Side-chain changes in a minibinder against Gemmatimonas acylphosphatase

The target was acylphosphatase from Gemmatimonas: MEQGTSRRFRVSGRVQGVGFRWFVKEEARRLELRGWVRNEPNGDVLLEASGGTEALEELQALVRMGPPGAQVTRLVREAPDTLGDVSLPFPFAVHR

The starting minibinder had 72 residues: MTELERARARFERHLRGWLRNIREYARLLRLSKSQPQHRAKVAMMAEGLPKQKAFVHGLQNRVARLEAEAAQ

All structures and effects here were computed rather than measured, with each effect coming from a comparison of predicted interfaces.

Trial 1 made S34T in the binder's first helix, and the change was predicted to be tolerated. Neither serine nor threonine kept a steady contact with the target, so the extra methyl group probably had nothing to act on. The starting design remained the template, meaning the best design so far, on which each new trial was built.

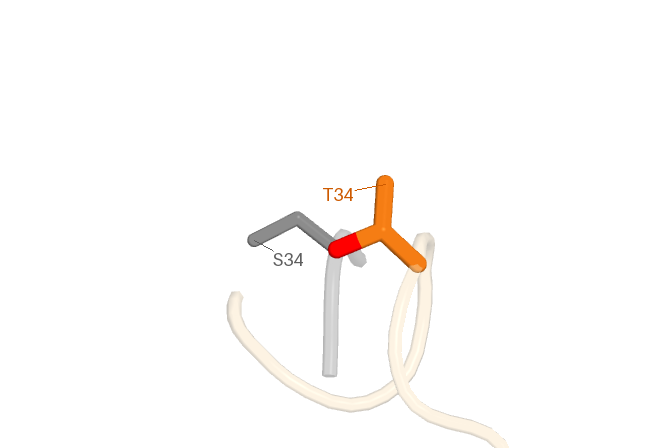
S34T, with the old side chain in gray and the new one in orange; target residues, blue in close-ups, are too distant to appear here. Only one of the repeated predictions is pictured each time, with dashes for its possible hydrogen bonds; the text goes by what most predictions agree on, which may be fewer bonds.

Trial 2, R23F in helix 1, was predicted to stabilize the complex. The arginine had formed a salt bridge with target E27, but also sat near the like charge of target R30. Phenylalanine lay against target E27, E58 and L62, and binder W18 gained a contact with target F23. Less repulsion and more nonpolar contact may have outweighed the lost salt bridge. This became the template.

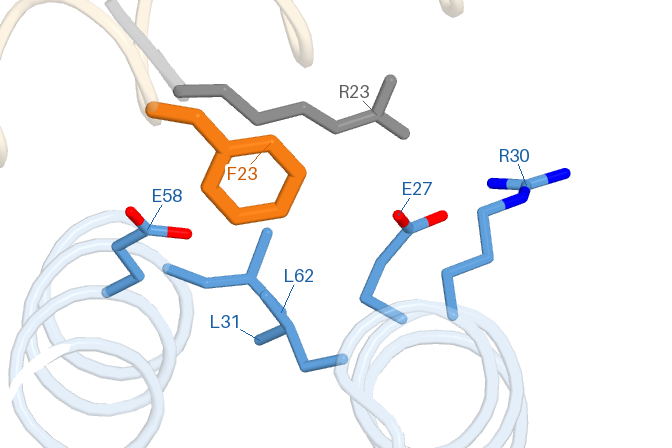
R23F among target E27, R30, L31, E58 and L62.

Trial 3 combined W18L in helix 1 with K53V and H57V in helix 2, and was predicted to be severely damaging. In the template, these residues covered target M65 and the loop after it, with binder K53 hydrogen bonding to the backbone of target M65 and A70. The variant could not be placed reliably. All three replacements were smaller, and a valine side chain cannot hydrogen bond, but no single culprit could be identified.

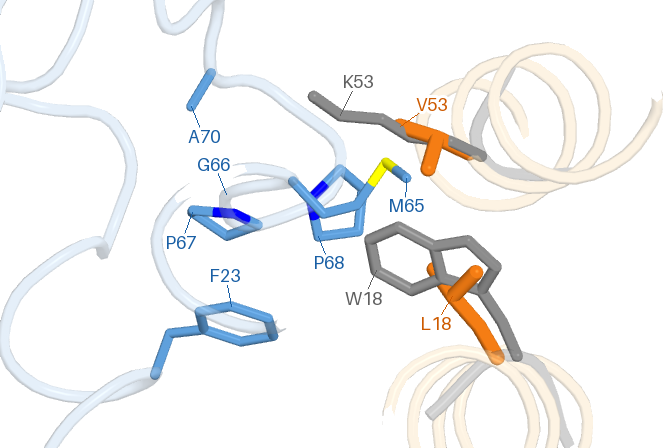
W18L and K53V laid onto the template's pose, near target F23, M65, P67, P68 and A70.

In trial 4, I22K alone was predicted to destabilize the complex greatly. This helix 1 isoleucine had rested on target A61, L62 and M65, while the lysine variant had no dependable binding position. The likely cause was the cost of burying a charge against a hydrophobic patch.

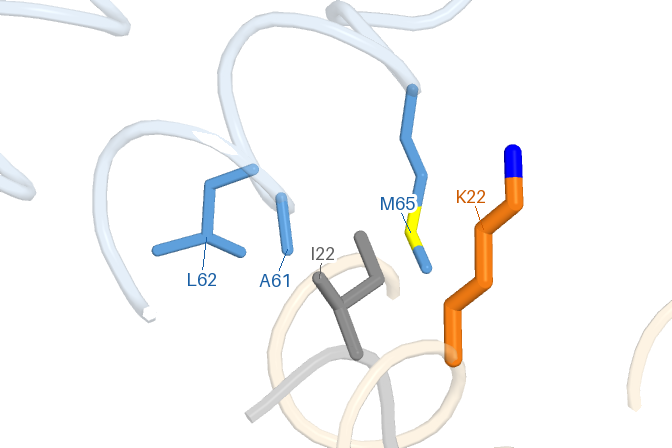
I22K facing target A61, L62 and M65.

Trial 5 paired W18I with the reversion F23R, a combination predicted to be advantageous. Tryptophan had spanned target F23, M65, P67 and P68, whereas isoleucine only grazed P68. Binder R23 recovered its salt bridge with target E27, binder Y25 picked up target M65, and binder A26 met target A61 and L62. This new template differed from the start only by W18I, so isoleucine was favored over tryptophan when arginine held position 23. Perhaps the smaller side chain let the rest of helix 1 settle closer.

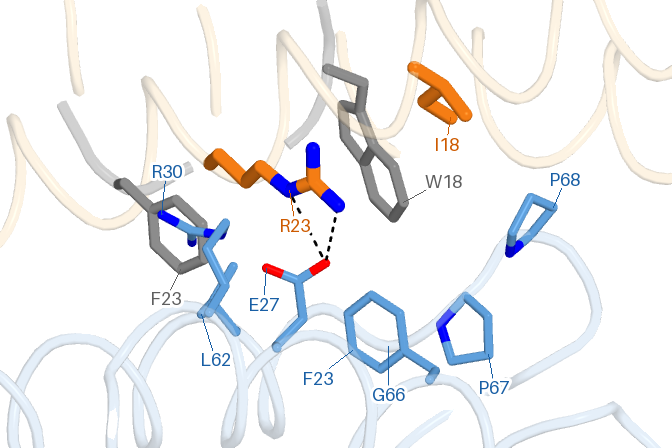
F23R and W18I with target F23, E27, R30, L62, P67 and P68.

Trial 6 introduced R23K, R27K and V56I, which together were predicted to be highly damaging. Binder K23 still touched target E27 but made no salt bridge, and position 27 brushed target E58 as before. In helix 2, I56 lacked valine's contact with target P68, and binder H57 came away from target P68 and G69. Binder L19 and I22 now reached that proline, suggesting that even these conservative changes had shifted the binder.

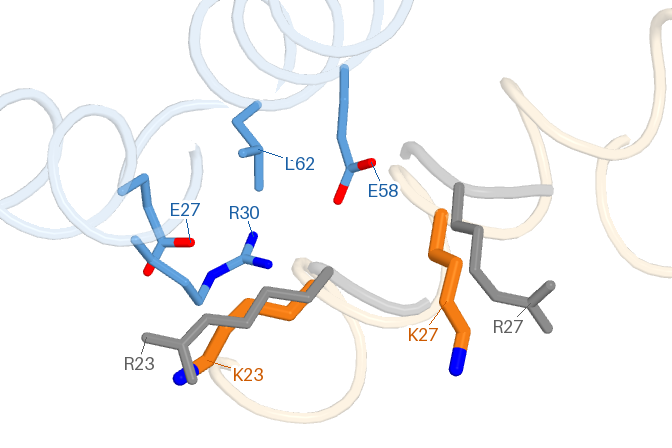
R23K and R27K beside target E27, R30, E58 and L62.

For trial 7, L19Q with Q60V, the prediction was a destabilized complex. Binder L19 in helix 1 had leaned on target F23, and glutamine instead hydrogen bonded to target E26. Binder position 60 had no steady contact in either form. An exposed hydrogen bond may have been a poor trade for hydrophobic contact, although valine could also have weakened helix 2.

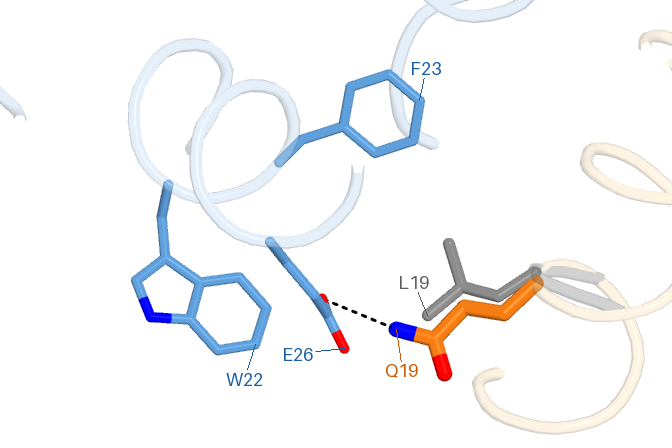
L19Q near target W22, F23 and E26.

Trial 8 made R23Q, R27E and H57I, and was predicted to destabilize the complex strongly. No trustworthy arrangement emerged, so only the old contacts offered clues. The changes removed the charge that paired with target E27, put an acid near target E58, and replaced the ring lying over target P68 and G69. Any of these could have contributed.

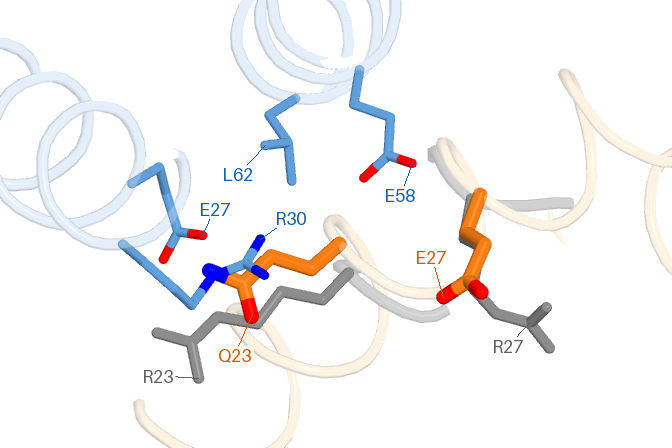
R23Q and R27E overlaid on the template's pose, with target E27, R30, E58 and L62.

L15N and N21D, both in helix 1, were predicted to be tolerated in trial 9. Leucine had sat against target P68 and asparagine only skimmed it, while binder position 21 had no lasting contact before or after. The leucine's contact therefore seemed dispensable. The template stayed as it was.

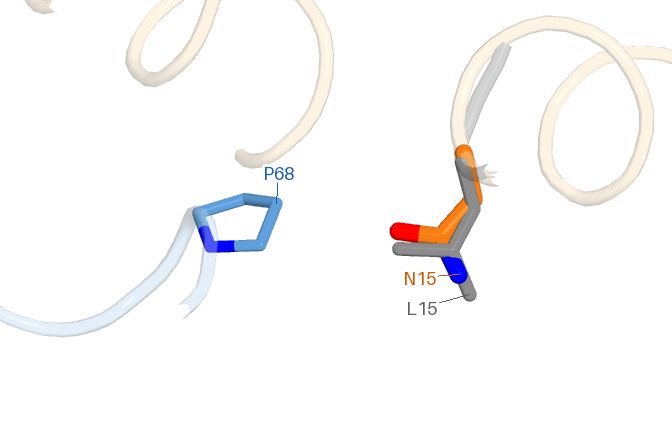
L15N next to target P68.

Trial 10 brought in two tryptophans, R23W and V56W, and the predicted damage was large. They displaced the arginine paired with target E27 and the small valine against target P68, and the binder's position became uncertain. Since an aromatic ring at binder position 23 had been favorable in trial 2, tryptophan's greater bulk at either site was a more plausible problem than aromatic character.

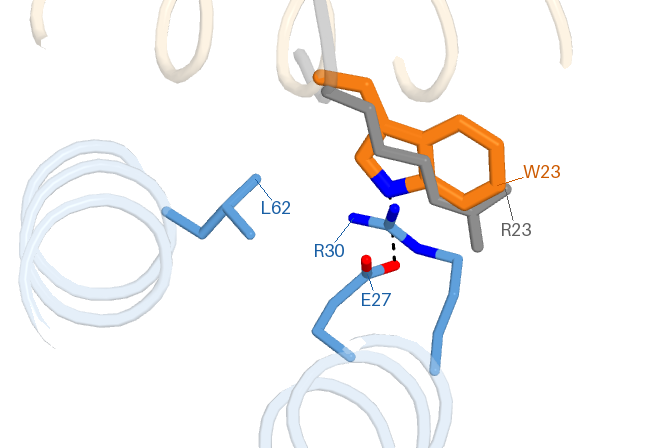
R23W with target E27, R30 and L62.

Trial 11, with L15W, R23Y and R27K, was predicted to be very damaging. Binder W15 reached beyond target P68 to F23 and P67, and binder Y23 replaced the salt bridge with hydrogen bonds to target E27 and R30. However, binder A26 lost target A61 and L62, and binder positions 27 and 30 both lost target E58. The large rings may have gained their contacts at the expense of the fit farther along helix 1.

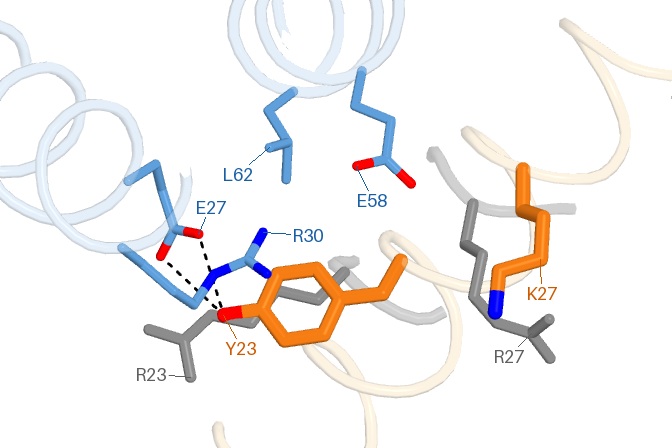
R23Y and R27K alongside target E27, R30, E58 and L62.

In trial 12, R23Q and A26P were predicted to destabilize the complex sharply. Binder A26 had nestled against target A61 and L62, and the variant found no convincing placement. Proline lacks the backbone NH that a helix needs and may have distorted helix 1, though glutamine also gave up the charge pairing with target E27.

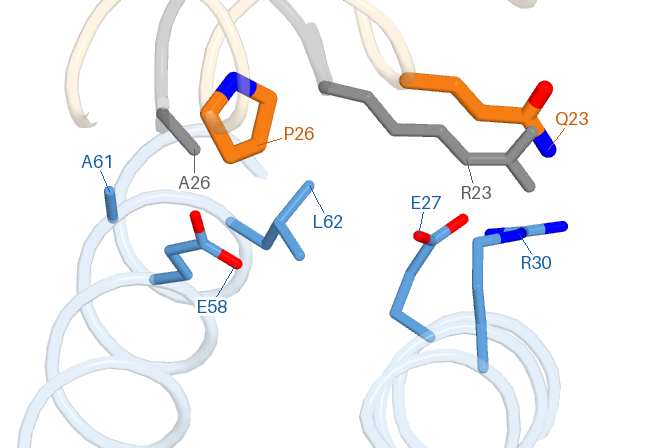
R23Q and A26P near target E27, R30, E58, A61 and L62.

Trial 13 put in three neutral amides, K33Q, K53Q and H57N, and was predicted to be severely damaging. Binder K33 had formed a salt bridge with target E57, while binder K53 and H57 held the target loop around P68. The new contacts could not be modelled reliably. Lost charge and shorter reach were both reasonable suspects.

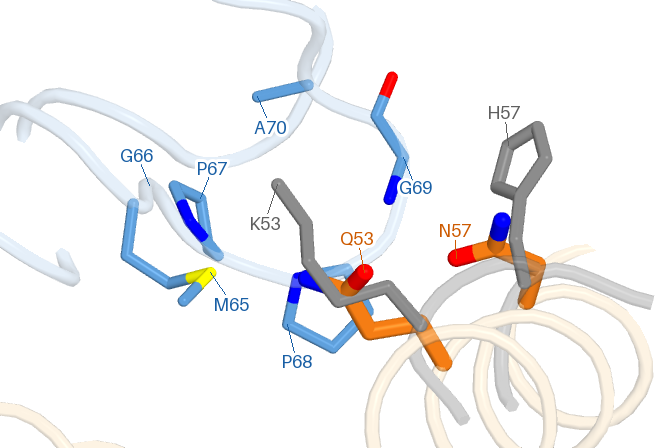
K53Q and H57N along target M65 through A70.

Trial 14 combined F11Y, H14E and H57R, and the set was predicted to be damaging. Binder positions 11 and 14 made no steady target contact in either version. Histidine 57 of the binder had lain against target P68 and G69, whereas arginine hydrogen bonded to the P68 backbone and approached target R14. Repulsion between the two arginines may have cost more than the new bond returned.

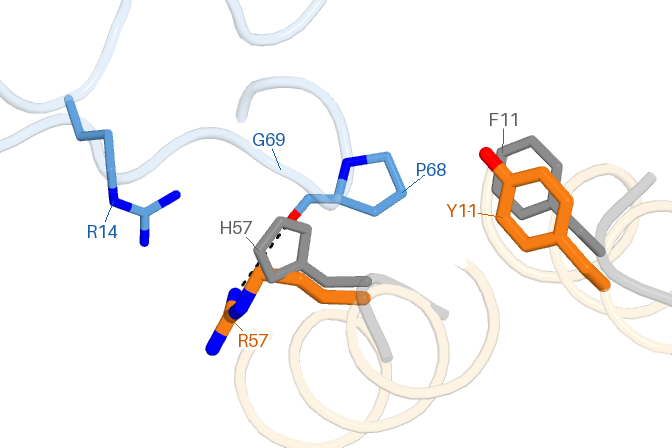
H57R and F11Y with target R14, P68 and G69.

Trial 15 made L19F, K33R and K53M, for which a much less stable complex was predicted. Binder F19 kept target F23 and added P67 and P68, but binder R33 lost the salt bridge with target E57. Binder M53 still lay against target M65 and P68, without lysine's backbone hydrogen bonds. Added nonpolar contact apparently did not compensate for the polar losses, though the three effects could not be separated.

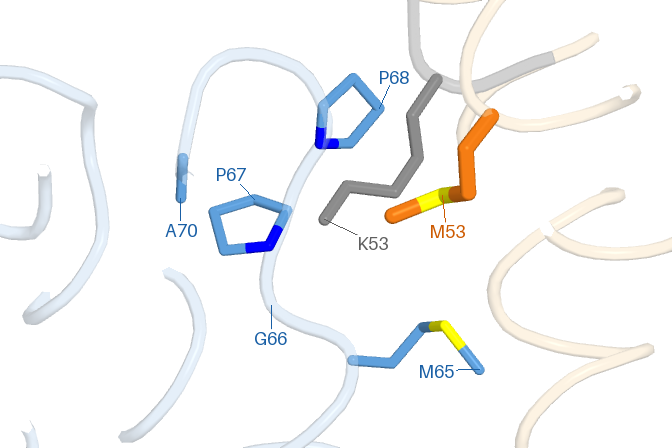
K53M beside target M65, G66, P67, P68 and A70.

Trial 16 made H14E, L15N and I18Y in helix 1, and was predicted to stabilize the complex. Where isoleucine had hardly reached the target loop, tyrosine lay on P67 and P68 and hydrogen bonded to the backbone of G66. Binder I22 gained target F23 and L62, although binder A26 lost target A61 and binder K53 made less contact with target M65. Binder E14 stayed off the target and N15 only grazed it. Aromatic rings stack well on prolines, so the tyrosine was the likeliest contributor, but it was never tested alone. All three changes entered the template.

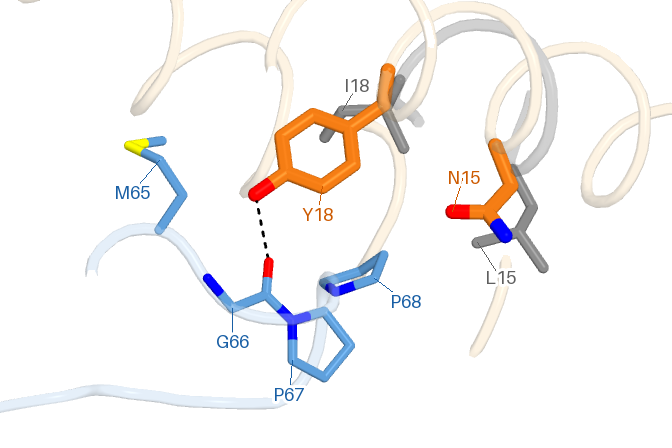
I18Y and L15N near target M65, G66, P67 and P68.

In trial 17, I22M with A26R was predicted to be highly damaging. Binder I22 had fitted against target F23, L62 and M65, and binder A26 against target E58 and L62. The variant had no well-defined binding mode. Arginine may have been too large for the alanine's space, and flexible methionine may have filled the hydrophobic patch less well.

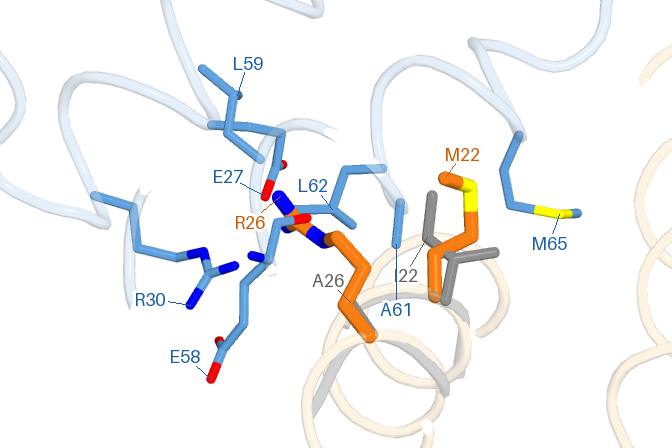
I22M and A26R placed on the template's pose, with target residues including E58, A61, L62 and M65.

Trial 18, comprising I22D, H57Y and Q60N, was predicted to destabilize the complex greatly, and its geometry was unreliable. Aspartate put a charge where isoleucine had met the hydrophobic patch, echoing trial 4. Binder H57 had covered target P68 and G69, with Q60 at the fringe of that contact, so the helix 2 changes could also have mattered.

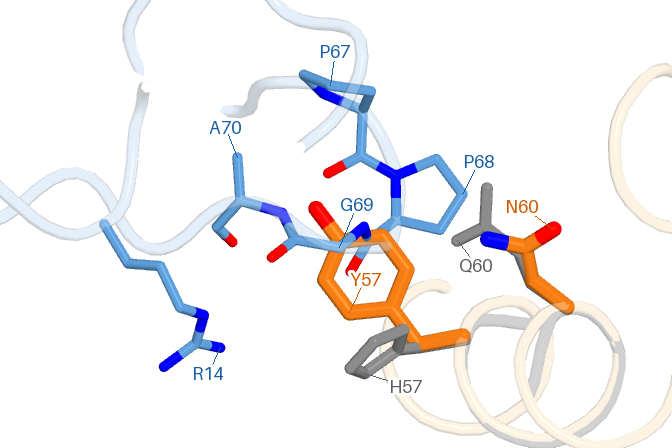
H57Y and Q60N superimposed on the template's pose, near target R14 and P67 through A70.

The best design overall came from trial 16. It carried H14E, L15N and W18Y relative to the start, and was predicted to form a much more stable complex, with a confidently modelled interface.

Its sequence was: MTELERARARFERENRGYLRNIREYARLLRLSKSQPQHRAKVAMMAEGLPKQKAFVHGLQNRVARLEAEAAQ

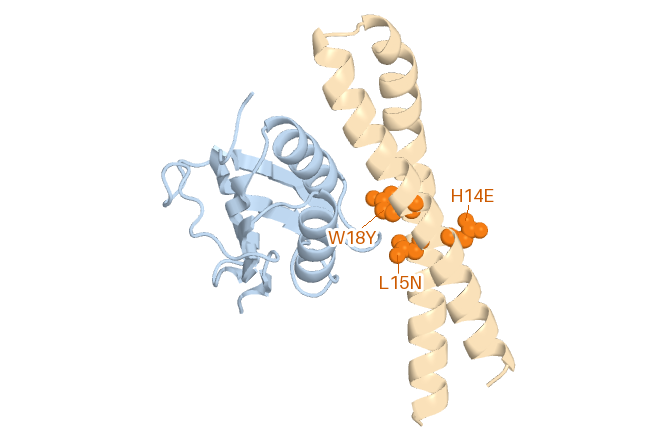
The whole final complex, with the target in pale blue, the binder in pale orange and side chains that differ from the start as orange spheres.

Taken together, the predictions favored a binder that covered the hydrophobic patch of target F23, L62 and M65 with leucine at 19, isoleucine at 22 and a small alanine at 26, supported by binder Y25 and L49. Against the target loop from G66 to A70, they favored tyrosine at 18 and lysine at 53, both able to hydrogen bond to backbone, along with compact V56 and H57. On the acidic side, binder R23 paired with target E27, and binder R30 with target E54 and E58, although phenylalanine also served at binder position 23 in an earlier template.

The clearest thing to avoid was a charge at binder position 22. With less certainty, because the changes came in groups, the predictions also disfavored proline or arginine at 26, glutamine at 19, loss of the lysine at 53, larger side chains at 56 and replacement of the histidine at 57.